# Two binder helices against a Bacteroidales MPN domain

The site on this MPN domain-containing protein from Bacteroidales poses a mixed chemical problem. Its helices expose aliphatic and aromatic side chains right beside an arginine and a lysine, so a binder has to cover a greasy surface while accommodating positive charge.

Target sequence: MNVLYSTDLRLKSDRELATCVSEKTAEEYANGIPFMDFINKLSPAKKKFANSVVELYKRSLKDKEEAKSITCSSMIYQAMRPHLTGVESEELWVIFMNTAAKPIKAQQFSKGGISSTIVDVRLILKEAVLCNATIMALVHSHPSGNTKPSIQDDKITDKIKKAAENFDIRVIDHVIFTDSDYYSYSDEGRL

Starting design, a 63-residue minibinder: RSRRLREKIRAFLAAFRRWRRRGGNEDQLERLLSTLDSLLSEILDGDDDDDDDDDFLFFFSSL

Predicted structure:
């Protein structure tokens, strides 16, 4: 029935999320009882599960609090090494970041090239909006080892940057990635 | 014209934040996602339909 309601939990209300946890107590939560009162009203098995998830989430926040803001092109390059070292095709990735320039996630948006017919700028911006990004970095691999930007690299960089400005999302860099070194549009004054 | 597009984008973002908080029915969610797609098309392709602007702003003000 709810196929049009995506499994994307970001698109569900607080009431809908609480119902997924407990139909019996979700209405009380939606009506304003404190979160921990909602948890404490769950059955013993659900309470153990929920408290375990909450504890793991709290630990993940400590990891993110310690995560460094991305302040330079070399940090972008190092962040992408796990994803791009050794790849044999041109891939475009985007690092989405919050206002403090701390990574939210890195995601692939093309494989096999970066021309305007292959890269879907709408999907990049849609994901940026859905994940609440305010900053983005573009990274694409050149398996040839050539760090020089192509004309297509320039065109897609400009297209994404201009589209993002409409949502007050800043593209802070475009890094051309190779296994041995990189080119940064920002470092070269081309952004 | 650029100002009107920016007004539409800000209205959408406000409506999306309210939807996330309150929820609604499938038609409302579909319209929000369709509106985001339409705004992205307008930004990337330069389409502009002034008649839709009034319906757009009215719809989102009612959420």
């Amino acid at each position: 029935m709810n196929v049009l309601y995506s499994t994307d939990l970001r698109l569900k209300s607080d009431r809908e999320l609480a119902t997924c946890v407990s139909e019996k107590t979700a209405e009380e939560y939606a009506n304003g009882i404190p979160f921990m009162d909602f948890i404490n009203k769950l059955s013993p098995a659900k309470k153990k599960f929920a408290n375990s998830v909450v504890e793991l989430y709290k630990r993940s926040l400590k990891d993110k609090e310690e995560a460094k803001s991305i302040t330079c092109s070399s940090m972008i390059y190092q962040a992408m090494r796990p994803h791009l070292t050794g790849v044999e095709s041109e891939e475009l990735w985007v690092i989405f970041m919050n206002t403090a320039a701390k990574p939210i996630k890195a995601q692939q948006f093309s494989k096999g090239g970066i021309s305007s017919t292959i890269v879907d700028v709408r999907l990049i911006l849609k994901e940026a909006v859905l994940c609440n990004a305010t900053i983005m970095a573009l990274v694409h691999s050149h398996p040839s080892g050539n760090t020089k930007p192509s004309i297509q690299d320039d065109k897609i960089t400009d297209k994404i940057k201009k589209a993002a400005e409409n949502f007050d999302i800043r593209v802070i860099d475009h890094v051309i990635f190779t296994d041995s070194d990189y080119y940064s549009y920002s470092d070269e004054g081309r952004l | 014209r650029s100002r009107r597009l920016r007004e539409k984008i800000r209205a959408f973002l406000a409506a999306f934040r309210r939807w996330r908080r309150r929820g609604g029915n499938e038609d409302q969610l579909e319209r929000l996602l369709s509106t985001l797609d339409s705004l992205l098309s307008e930004i990337l392709d330069g389409d502009d339909d002034d008649d839709d602007d009034d319906d757009f702003l009215f719809f989102f003000s009612s959420l």

Nothing was tested at the bench, and all structures and effects on binding described here are a model's predictions. In each round, a script introduced several mutations into the template, meaning the best design up to that point. Mutated positions always belong to the binder.

## The surface around target F167

Round 1 introduced R22->Q/G23->Q/E26->L/I43->D. I43 had rested against target A163, N166 and F167, while G23 and E26 only grazed target S13 and Y5, respectively, and R22 had no stable partner. The variant underperformed in silico and was dropped. It could not be placed reliably on the target, plausibly because a carboxylate at 43 would have to shed water to lie against a largely nonpolar patch.

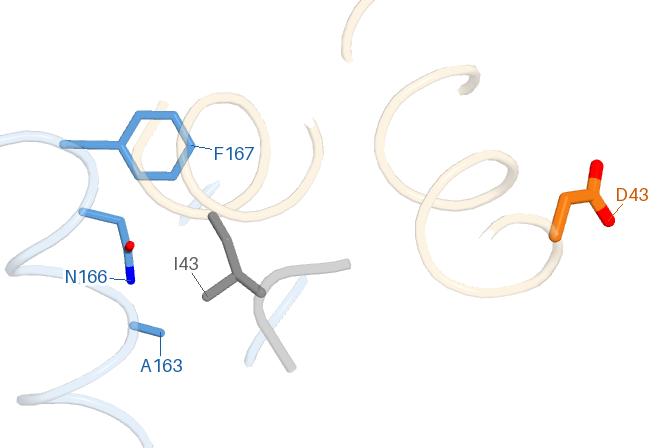
I43->D overlaid on the template's pose near target A163, N166 and F167, with the old side chain gray, the new one orange and target residues blue. Only one of the repeated predictions is pictured each time, with dashes for its possible hydrogen bonds; only those that persist from model to model count as bonds in the text.

Round 2 tried W19->L/R22->Q/L36->E/I43->M. Besides I43 and the unengaged R22, this replaced L36, which lay against target K126 and F167, and W19, which brushed target L11 and S13. The predicted effect was negative, and the template stayed. No dependable complex emerged. Glutamate beside an aromatic ring was one likely liability, and the long, flexible methionine may have been another.

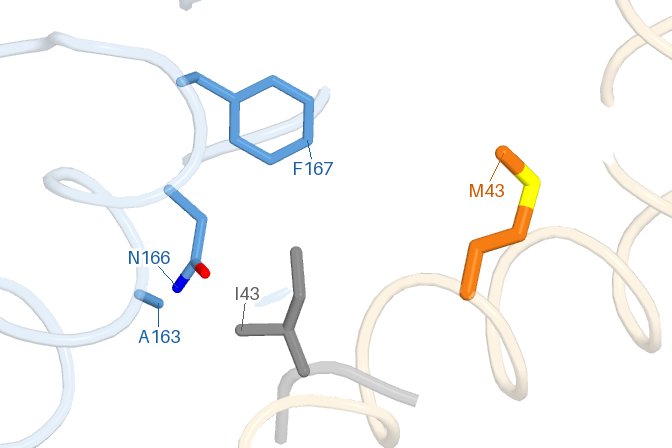
I43->M overlaid on the template's pose, with target A163, N166 and F167.

In round 3, the mutations were I9->W/G23->H/E30->V. I9 had been seated against target N166 and F167, G23 skimmed target S13, and E30 had no lasting contact. The calculation disfavored the set, which was discarded. The binder's position became uncertain, perhaps because an indole was too bulky for the space that isoleucine had filled.

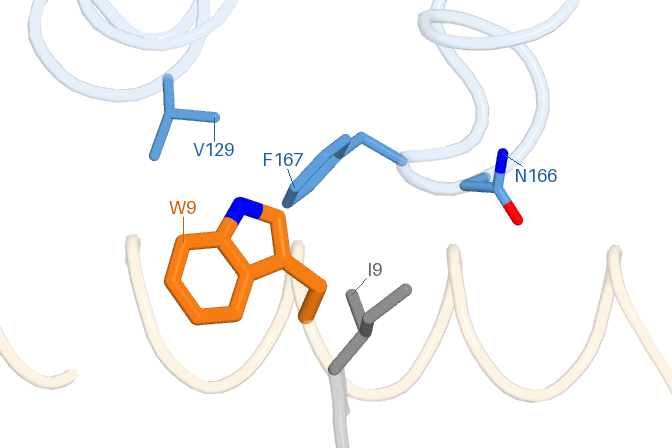
I9->W superposed on the template's pose beside target V129, N166 and F167.

Round 4 combined R20->W/L40->I/I43->V. R20 had leaned on target R10 and hydrogen-bonded to its backbone, L40 touched target R122, L125, K126 and F167, and I43 covered target A163, N166 and F167. This variant outperformed the template in silico and replaced it.

I40 and V43 kept their predecessors' partners, while W20 lightly touched target N132. The binder also moved, bringing its L13 onto target F167 and its L33 and L36 onto target L130. Binder L29, L36 and L44 lost contact with target L11, F167 and K159, respectively. Compact branched side chains and release from target R10 may have let the helices settle better, although no mutation was tested alone.

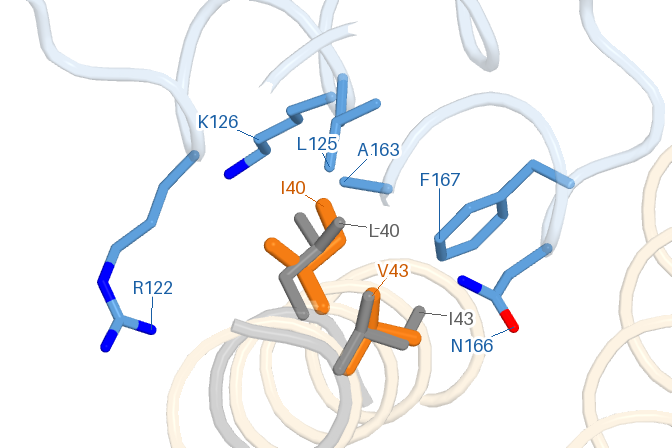
L40->I and I43->V among target R122, L125, K126, A163, N166 and F167.

## Target V129, L130 and the neighboring basic residues

Round 5 made R6->T/R17->H/D45->Y. R6 and R17 had fleeting contact with target N166 and N132, respectively, and D45 formed a salt bridge with target R122. Predicted binding was essentially unchanged, so the template was kept. H17 hydrogen-bonded to target N132, but T6 found no partner, Y45 only grazed target R122, and binder S41 lost its hydrogen bond to that arginine. Gains and losses may have canceled.

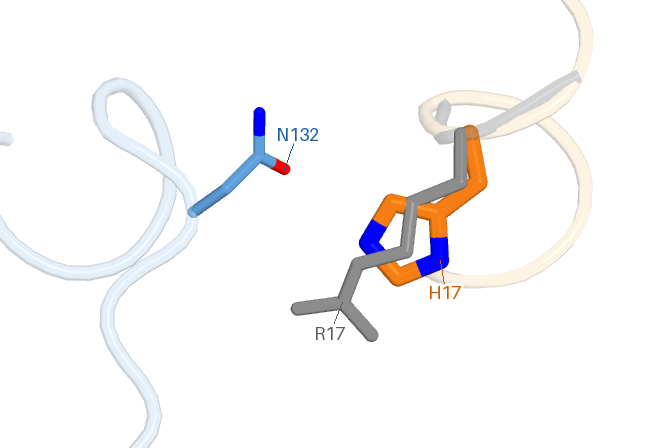
R17->H next to target N132.

Round 6 tested F12->L/F16->M/D37->A. F12 had brushed target V129, F16 lay on target L130, and D37 paired with the charge of target K126. The combination was predicted to diminish binding sharply and was rejected. With no trustworthy placement to inspect, the loss could reflect reduced aromatic coverage, the missing salt bridge, or both.

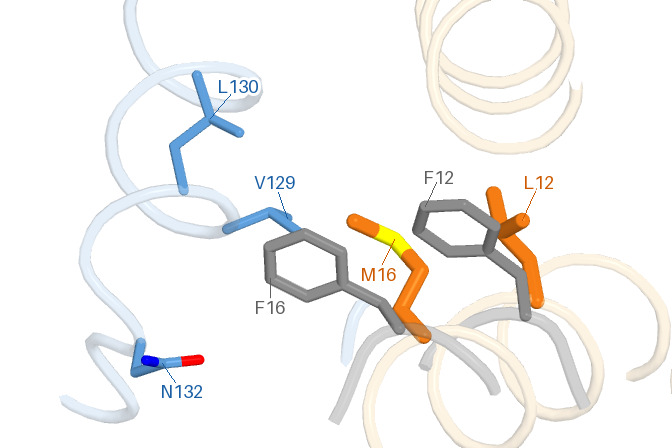
F16->M and F12->L near target V129, L130 and N132.

F16->N/R17->Y followed in round 7, replacing the ring against target L130 and the arginine that skimmed target N132. The variant was predicted to bind far more weakly and was set aside. Again no clear binding mode appeared. Since D37 was intact this time, the two rounds together suggested that the leucine suited a broad nonpolar partner better than either a flexible methionine or a small amide.

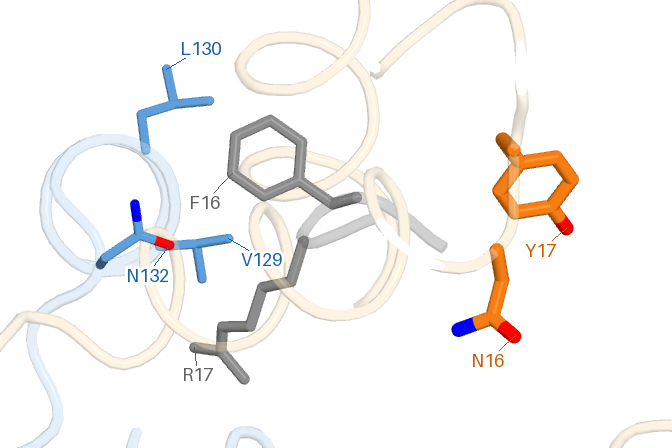
F16->N and R17->Y overlaid on the template's pose, facing target V129, L130 and N132.

Round 8 paired D37->Y/V43->I, altering the salt-bridge partner of target K126 and the valine over target A163, N166 and F167. The calculation strongly disfavored it, leaving the template in place, and yielded no reliable complex. Isoleucine had fitted at 43 in the starting design, which made the loss of charge at 37 a likelier cause, though the repositioned binder might have had less room for isoleucine.

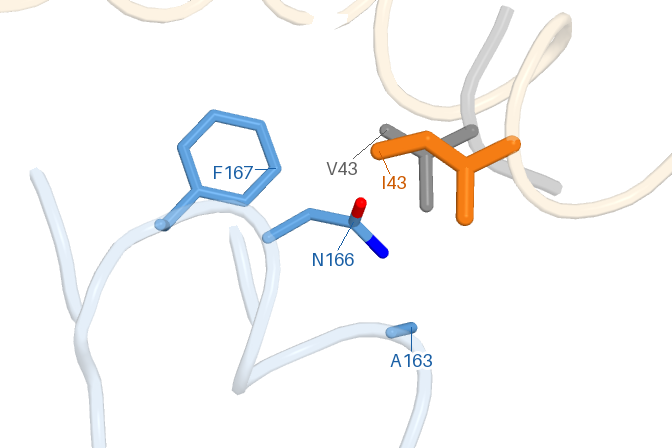
V43->I with target A163, N166 and F167.

Round 9 brought S41->D/F56->M. S41 had hydrogen-bonded to target R122, and F56, in the binder's third helix, had no regular target contact. The predicted effect was positive, and both mutations were carried forward. D41 formed a salt bridge with target R122, while M56 stayed out of the interface. Adding charge attraction to a hydrogen bond was the most direct explanation, though a contribution from M56 could not be excluded.

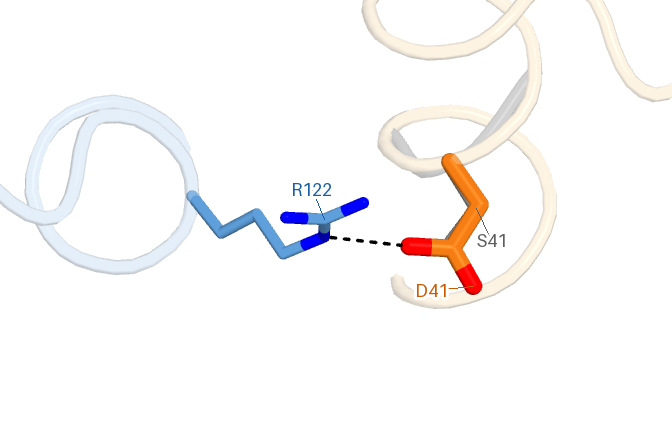
S41->D beside target R122, with the old binder overlaid on the new pose.

In round 10, L44->A/D45->P changed the leucine against target V121 and R122 and the aspartate paired with R122. The variant underperformed badly in silico and was abandoned. Its placement was unresolved. Alanine probably left nonpolar surface uncovered, and proline may have distorted the helix end. The missing D45 salt bridge alone seemed a weaker explanation, given round 5.

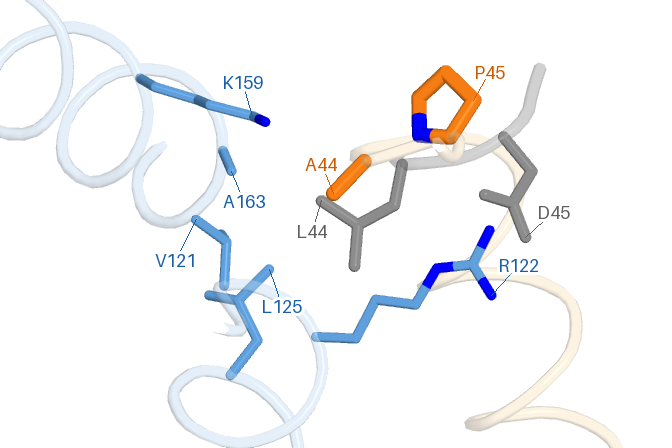
L44->A and D45->P near target V121, R122, L125, K159 and A163.

## Target F167, K126 and the interface margins

Round 11 introduced R1->M/T35->Y/L39->F/D47->R. Of the old residues, only L39 reached the target, just touching F167. The set was predicted to boost binding and became the template. F39 now lay firmly against target F167, and binder R10 gained contact with target D168, while the other new side chains had no stable partners. The larger ring plausibly closed a gap that leucine had left.

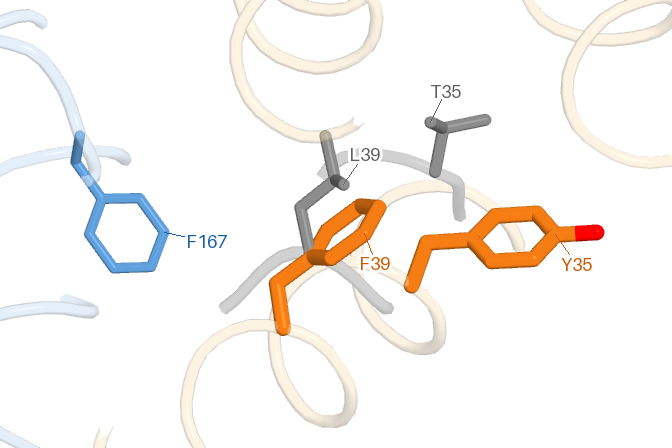
L39->F and T35->Y, shown with target F167.

Round 12 tried Q28->K/D37->E/F60->L. D37 held the salt bridge to target K126, whereas Q28 and F60 made no persistent target contact. The predicted effect was strongly negative, so none was retained. E37 preserved the salt bridge, but the binder shifted and its L44 came away from target L125. These contacts did little to explain so large a drop.

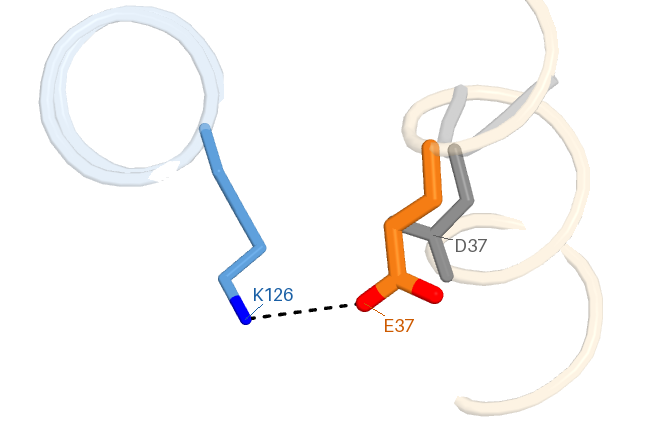
D37->E opposite target K126.

Round 13 made R6->A/E26->R/V43->E. R6 had grazed target E165 and N166, E26 was unengaged, and V43 sat on target A163, N166 and F167. The variant was predicted to bind much more weakly and was dropped. As in round 1, an acid at 43 came with an unreliable placement, consistent with a penalty for burying charge there.

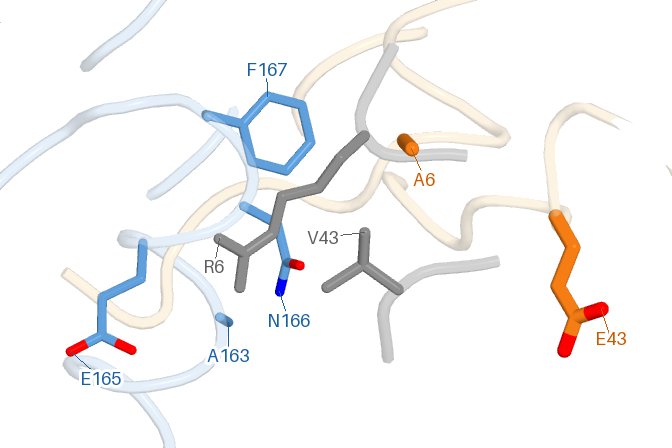
V43->E and R6->A overlaid on the template's pose near target A163, E165, N166 and F167.

Round 14 combined R6->L/W19->Y/R22->E/L44->I. R6 skimmed target E165 and N166, W19 had no consistent partner, R22 made a backbone hydrogen bond with target R10, and L44 covered target V121, R122 and L125. The calculation heavily disfavored the variant, and the template stood. No credible complex was obtained. Isoleucine's branching may have fitted poorly at 44, but any of the other mutations could have contributed.

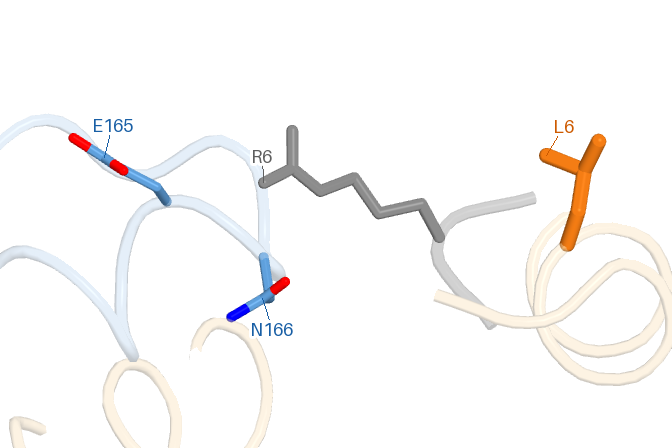
R6->L superposed on the template's pose beside target E165 and N166.

## Around target L130, C131 and K126

Round 15 tested L29->R/L33->V/S34->R. L33 had rested on target L130, and the other two had no lasting target contact. The variant was favored by the calculation and became the template. R29 brushed target L130, V33 lightly touched target K126 and L130, and R34 found no partner. Such light contacts did not account for the gain, which may have arisen within the binder itself.

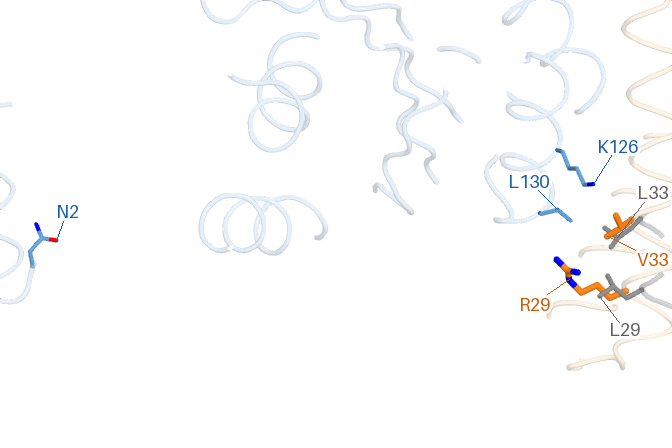
L33->V and L29->R with target N2, K126 and L130.

Round 16 applied W19->K/D52->V to two residues without regular target contacts. The pair was predicted to diminish binding greatly and was rejected. Neither new side chain engaged the target, yet binder F12, L36 and V43 lost contact with target V129, F167 and A163, respectively. The effect was presumably indirect, perhaps because W19 had helped hold the binder's helices in position.

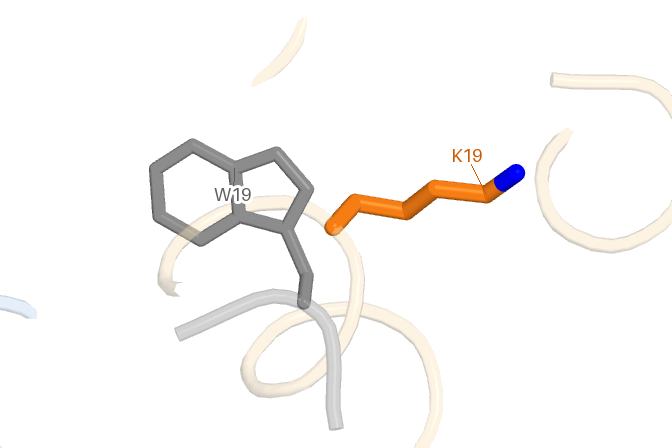
W19->K, with no target residue close enough to be drawn.

In round 17, D37->E/D55->E lengthened the acid paired with target K126 and another that lay outside the interface. The predicted effect was neutral, and the template was retained. E37 kept the salt bridge and also lay along the lysine. Binder V33 settled against target L130, while binder L13 left target V129. Glutamate thus appeared tolerable at 37, pointing to Q28->K or F60->L in round 12, although the template had since changed.

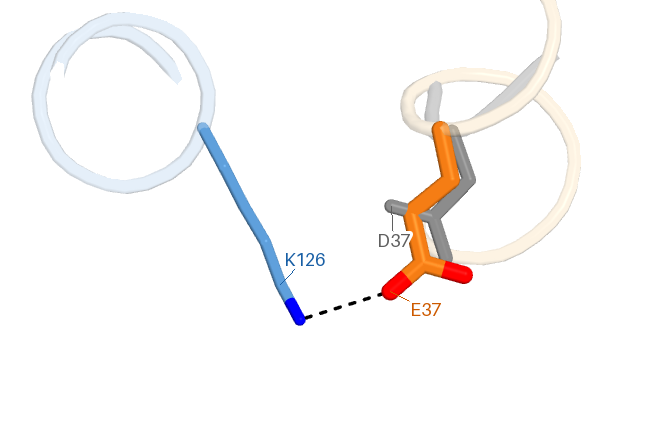
D37->E alongside target K126.

Round 18 made W20->F/D37->E/F39->D. W20 had come to lie against target C131, D37 paired with target K126, and F39 covered target F167. The variant underperformed by a wide margin in silico and was discarded. It had no dependable placement. With E37 tolerated in the previous round, the likeliest cause was a carboxylate replacing the ring against target F167, possibly compounded by the smaller ring at 20.

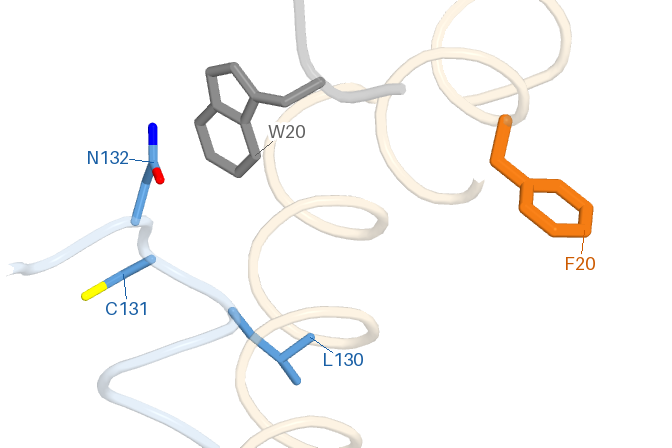
W20->F overlaid on the template's pose near target L130, C131 and N132.

## The interface as a whole

The best design was the round 15 template, which accumulated the mutations of rounds 4, 9, 11 and 15. It far outperformed the starting design in silico, and its interface was modelled with confidence.

Final sequence: MSRRLREKIRAFLAAFRRWWRRGGNEDQRERLVRYLDSFIDEVLDGRDDDDDDDDMLFFFSSL

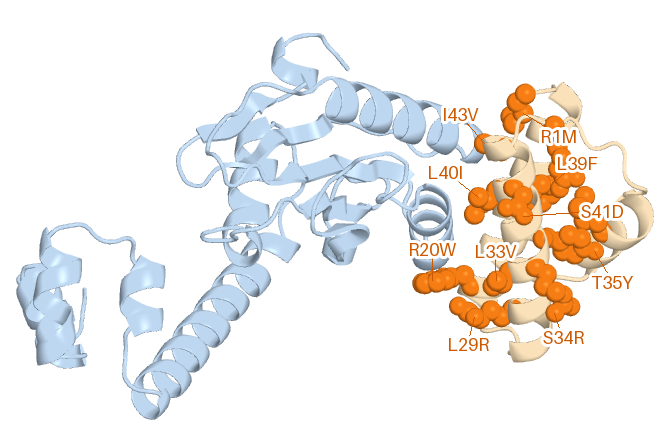
The final complex, with the target pale blue, the binder pale orange and side chains that differ from the start shown as orange spheres.

The predictions favored a nonpolar cluster around target F167, supplied by binder I9, L13, L36, F39, I40 and V43, with an aromatic ring at 39 and compact branched side chains at 40 and 43. Binder L44 extended this surface over target V121 and L125, and F12, F16 and W20 laid rings against target V129, L130 and C131, respectively.

They also favored complementary charges at the borders: aspartate or glutamate at binder 37 for target K126, aspartate at binder 41 for target R122, and binder R10 opposite target D168. Binder D45 also paired with target R122 but appeared more replaceable.

The calculations argued against acids at binder 36, 39 or 43, tryptophan at 9, loss of the ring at 16 or the charge at 37, and replacement of L44. Even residues outside the interface, such as binder W19, warranted care. Because every round changed several positions, these preferences remain inferences from combined mutations.